The binder covers a patch of a bacterial DUF4160 domain-containing protein, where a helix bearing both acidic and hydrophobic side chains lies beside a stretch of strand and several loops.

Target sequence: MPEVLRKQGFTFYFFSDEHLPIHIHVRKGDGEARFEFTNDGKVELKRSVNMKVSELKTAQILAEAYQDEIIDEWVKYFNK

Starting minibinder, 92 residues: DYRIRPETLRQLLGMAGGMAAHVTALLAERPGDEELRRLRDETVRLAAEYAAVLREMLAHPDDHTREQYDRLRDLYRRMNRARKAFVARVAQ

Every structure and outcome here comes from computation, and none rests on a binding measurement. At the start, binder helix 3 lies along target residues A65 to K76, while binder helix 1 meets the target around L20 to I22 and N39 to G41. Each design is a mutation of the parent sequence, meaning the best binder so far.

## Design 1: R73N

Binder R73, in helix 3, rests against target D72 and forms a salt bridge with it. The R73N variant is predicted to bind less strongly than the parent sequence. N73 still hydrogen bonds to D72, but a short neutral amide probably cannot replace the charge pair. Binder H22 also loses target D40, and binder N80 loses its hydrogen bond to target D68.

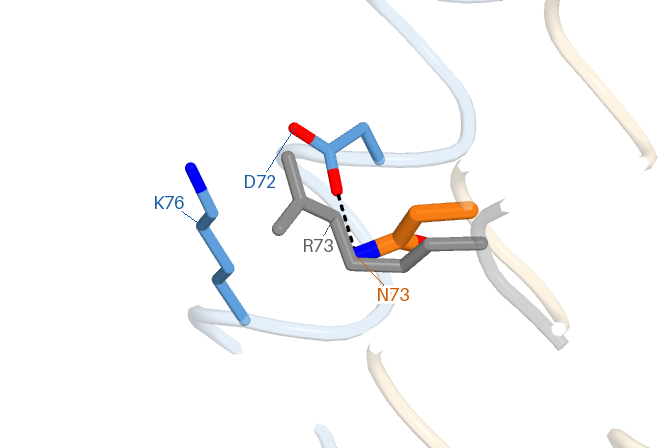
R73N beside target D72 and K76, with the old side chain in gray, the new one in orange and target residues in blue. Here and below, any dashes link polar atoms that lie close in one sampled model; the discussion ignores those that don't recur across predictions.

## Design 2: M15S

Binder M15, in helix 1, only grazes target F37, T38, N39 and I71. Modelling suggests that M15S renders the binder far less potent. No reliable bound arrangement emerges, so there are no new contacts to read. The methionine may fill a hydrophobic space that a small polar serine leaves open.

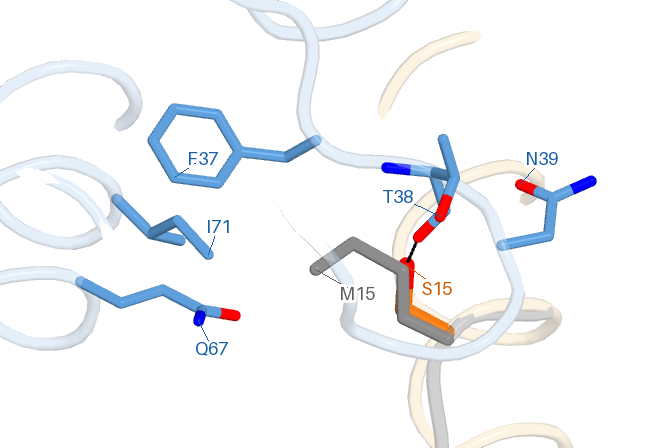
M15S with target F37, T38, N39 and I71.

## Design 3: D1S

D1, at the binder's N-terminus, brushes target N79. When it comes to D1S, predicted binding stays about where it was. S1 makes no lasting contact with the target, suggesting that this position contributes little. The parent sequence keeps D1.

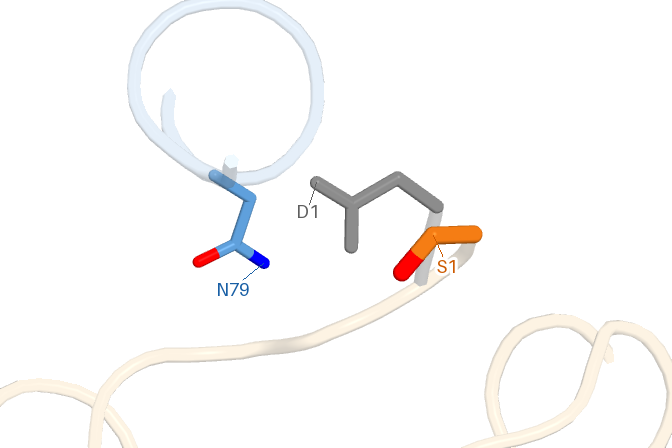
D1S near target N79.

## Design 4: Y69F

Binder Y69, in helix 3, sits against target V75 and hydrogen bonds to the backbone of target K76. The Y69F variant is expected to bind worse. F69 contacts both residues but has no hydroxyl to make the hydrogen bond, which is the likely cost in this parent sequence.

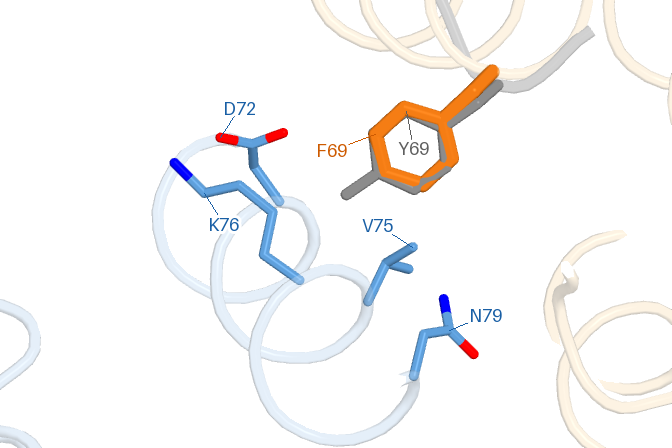
Y69F with target D72, V75, K76 and N79.

## Design 5: G18N

Binder G18, in helix 1, lies just within reach of target N39 and D40. With G18N in place, the binder is predicted to underperform the parent sequence by a wide margin. The variant cannot be placed on the target with confidence. One possibility is that the target loop passes too close to leave room for asparagine.

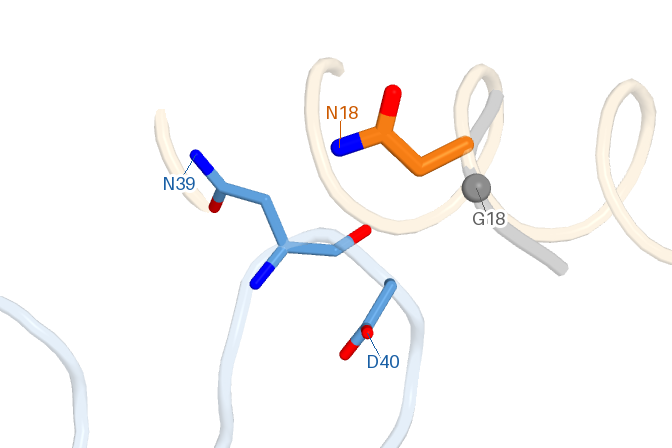
G18N beside target N39 and D40.

## Design 6: Y76R

Binder Y76, in helix 3, hydrogen bonds to target Q67 and leans on target D68 and I71. Computation places Y76R above the parent sequence. R76 keeps the I71 contact and forms a salt bridge with target D72. Arginine seems to suit this mixed surface, offering an aliphatic stem to the isoleucine and a positive tip to the aspartate. The gain comes even though binder M19 and Y69 lose hydrogen bonds to the target backbone and binder H22 leaves target D40. Y76R is carried forward.

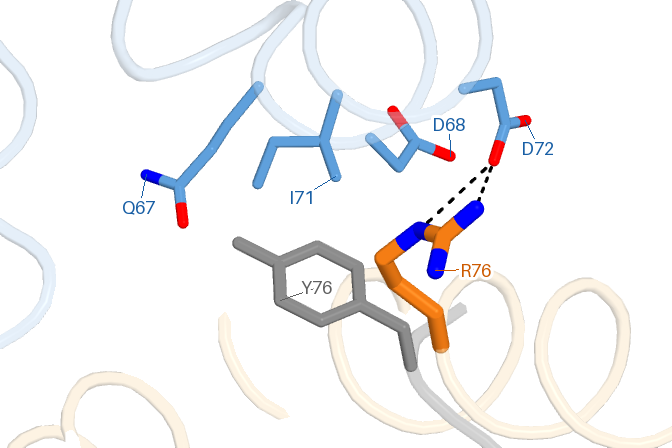
Y76R with target Q67, D68, I71 and D72.

## Design 7: M15L

In the new parent sequence, binder M15 nestles against target F37 and N39. It seems from the prediction that the M15L variant binds less strongly. L15 touches target F37 and T38, while binder Q11 loses a hydrogen bond to the F37 backbone. Since serine and leucine both fall short, the site probably favors methionine's length and flexibility as well as its hydrophobicity.

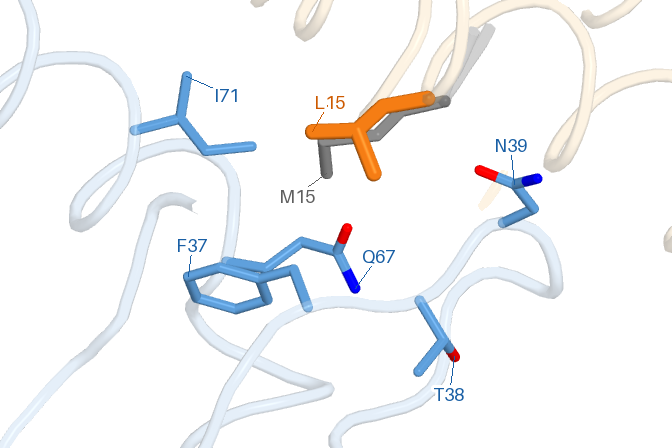
M15L among target F37, T38, N39 and I71.

## Design 8: Q11V

Binder Q11, in helix 1, contacts target P21 and I22 and hydrogen bonds to the backbones of target I22 and F37. Q11V is predicted to make the binder less potent. V11 meets target L20 and I22, but its side chain cannot form hydrogen bonds. Binder M19 and H22 regain contacts, apparently too little to compensate, and binder M15 slips off F37.

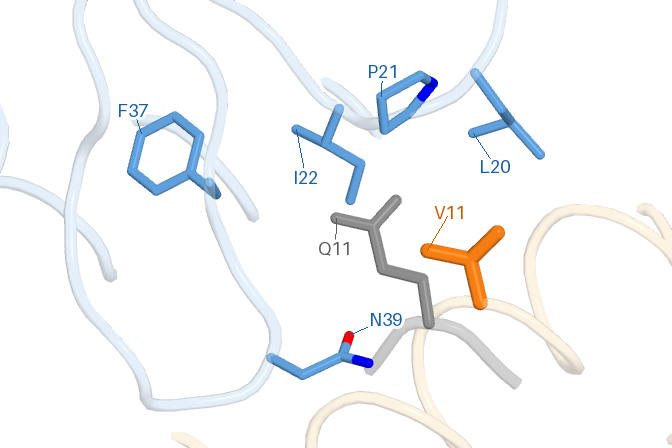
Q11V with target L20, P21, I22 and F37.

## Design 9: R77N

Binder R77, in helix 3, lies against target D68 and forms a salt bridge with target D72. With R77N, computed binding gets worse. N77 hardly reaches either aspartate, and binder M15 and R73 also lose some packing. This acidic patch appears to call for a long, positive side chain.

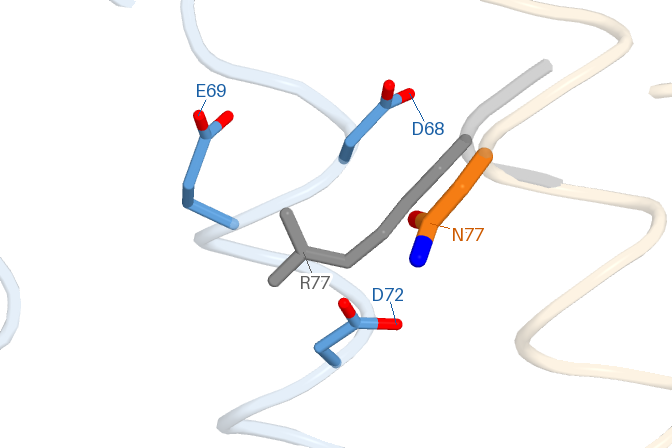
R77N with target D68, E69 and D72.

## Design 10: R3Y

R3, in the binder's N-terminal loop, makes only glancing contact with target N79 and K80. The R3Y variant is modelled as binding better. Y3 settles against both residues, and its broad ring may help seat the loop on the target's C-terminal end. Contacts shift elsewhere too, with binder M19 engaging target N39 and D40. R3Y joins Y76R in the parent sequence.

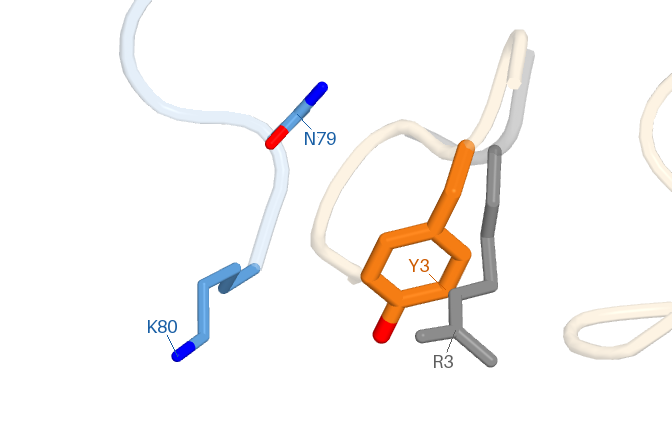
R3Y beside target N79 and K80.

## Design 11: E7R

Binder E7, in helix 1, rests on target L20. With E7R in place, the binder is expected to underperform the parent sequence. R7 still touches L20, though binder Q11 no longer does. The contacts do not clearly explain the drop.

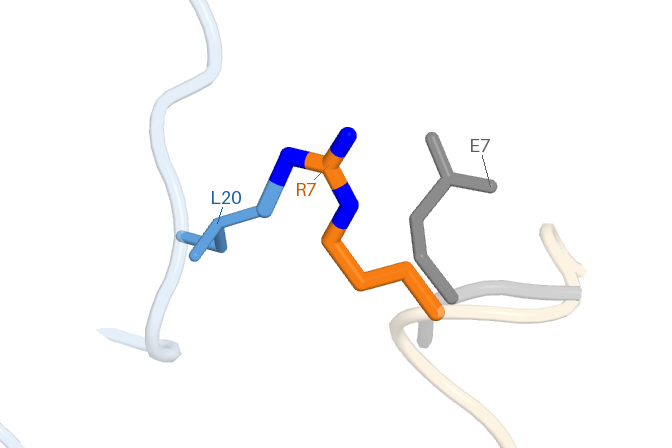
E7R next to target L20.

## Design 12: R77M

Binder R77 still contacts target D68 and pairs with target D72. The prediction puts R77M far below the parent sequence. M77 only skims D68, and the salt bridge is gone. Methionine retains much of arginine's length, so this result and R77N together point to positive charge as the important feature.

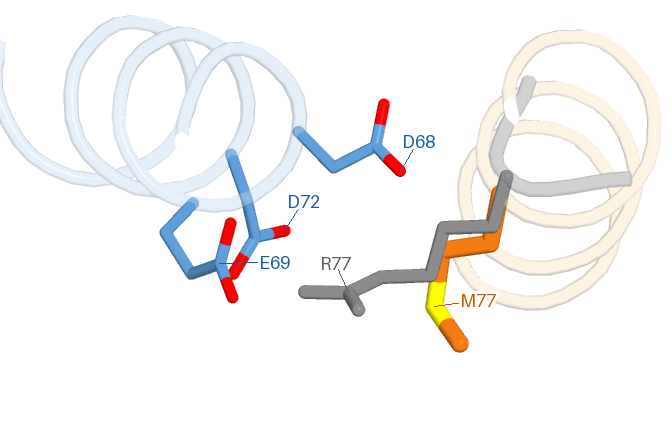
R77M near target D68, E69 and D72.

## Design 13: Q11L

Binder Q11 now lies across target L20, P21 and I22, with a hydrogen bond to the I22 backbone. The Q11L variant appears in the model to bind far less strongly than the parent sequence. L11 touches target I22 and N39 without that bond, and binder M19 loses its hold on target N39 and D40. As with valine, hydrophobic contact seems a poor substitute for an amide that can bond to the target backbone.

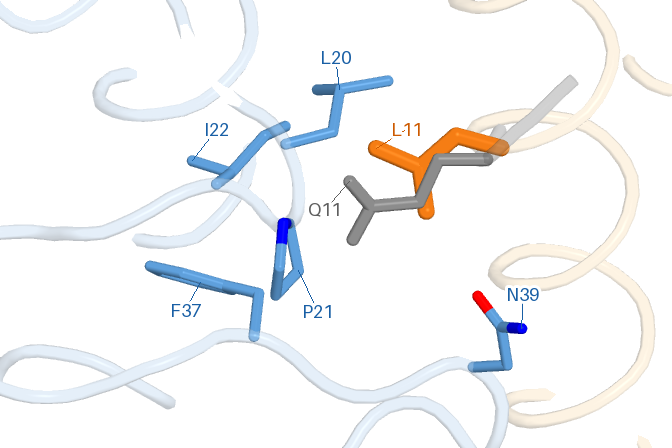
Q11L with target L20, P21, I22 and N39.

## Design 14: R5A

R5, in the binder's N-terminal loop, forms a salt bridge with target E18, and it both contacts target K80 and hydrogen bonds to its backbone. R5A is predicted to leave the binder far less potent. A5 has no stable target contact, and binder Y3, Q11 and M19 each lose some packing. The arginine probably tethers this end of the binder between separate target loops.

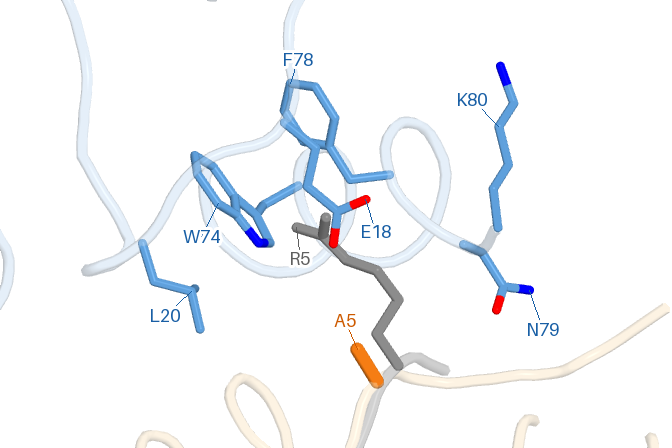
R5A with target E18, L20, N79 and K80.

## Design 15: K84M

Binder K84, in helix 3, hydrogen bonds to the backbone of target A65. When it comes to K84M, predicted binding gets much better. M84 gives up that bond and packs against A65. Binder L12 now reaches target I71, binder R76 meets target D68, and binder Q11 regains its bond to the target F37 backbone, although some other contacts lapse. A nonpolar side chain is likely easier to bury against alanine than a charged one, and may let the helices seat better. K84M is carried forward.

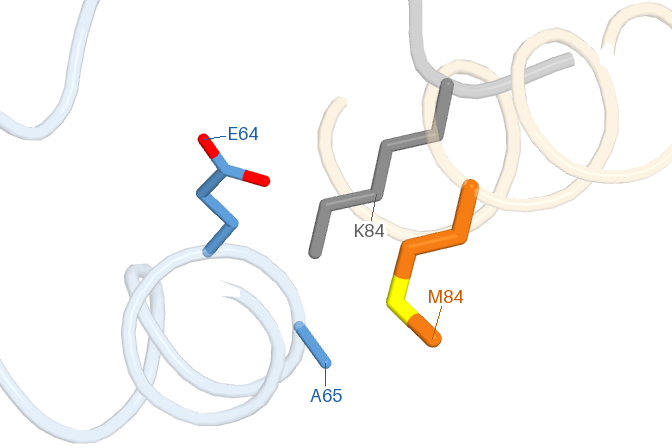
K84M beside target E64 and A65.

## Design 16: M84I

Binder M84 sits on target A65. The M84I variant is computed to bind about as well as the parent sequence. I84 makes the same contact, which suggests that nonpolar character matters more here than exact shape. M84 stays.

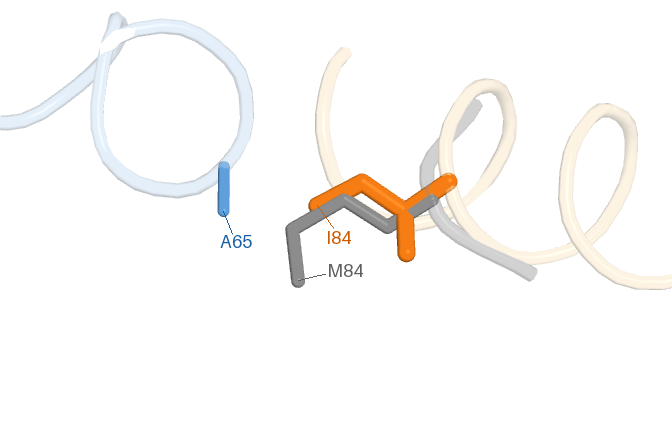
M84I next to target A65.

## Design 17: Y3H

Binder Y3 now hydrogen bonds through its backbone to target N79. With Y3H in place, the binder roughly matches the parent sequence in predicted binding. H3 makes only faint contact with N79. The tyrosine's packing on N79 has already lapsed with K84M, which may explain why another ring serves about as well. Y3 stays.

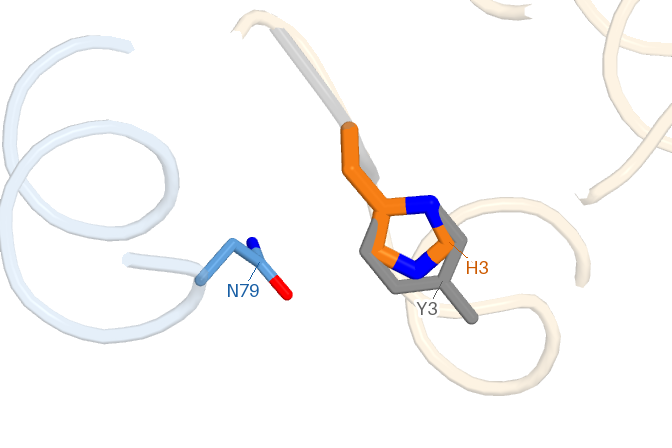
Y3H near target N79.

## What the predictions favor

The best design overall is R3Y/Y76R/K84M. It is predicted to bind far better than the starting binder, and its interface is modelled with confidence.

Final sequence: DYYIRPETLRQLLGMAGGMAAHVTALLAERPGDEELRRLRDETVRLAAEYAAVLREMLAHPDDHTREQYDRLRDLRRRMNRARMAFVARVAQ

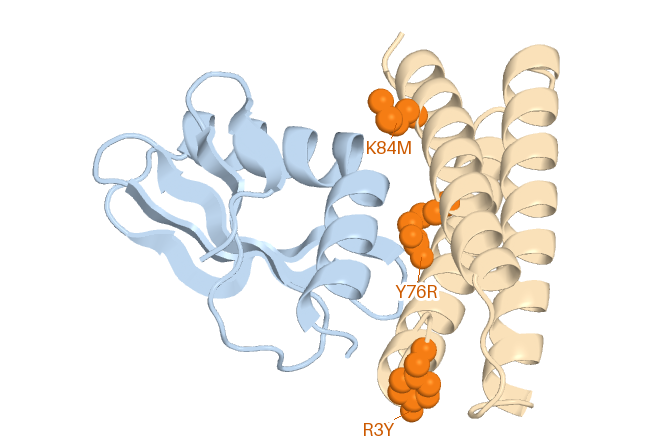
The final complex, with the target in pale blue, the binder in pale orange and the R3Y/Y76R/K84M side chains as orange spheres.

Along the target helix, the predictions favor long, positive side chains facing target D68 and D72, supplied by arginines at binder positions 73, 76 and 77, although R77 is not among the steady contacts of the final model. Beside target A65 they favor a nonpolar residue at binder position 84, either methionine or isoleucine. Near target V75, tyrosine is preferred to phenylalanine at binder position 69, at least in the starting sequence.

On binder helix 1, they favor glutamine at 11 to bond with the target backbone, methionine at 15 against target F37, glycine over asparagine at 18, and glutamate over arginine at 7. In the binder's N-terminal loop, they favor arginine at 5 and a ring such as tyrosine or histidine at 3, while position 1 tolerates serine.

The mutations to avoid on this evidence are those that neutralize binder R73 or R77, truncate R5, make Q11 hydrophobic, shorten or branch M15, or crowd the space at G18.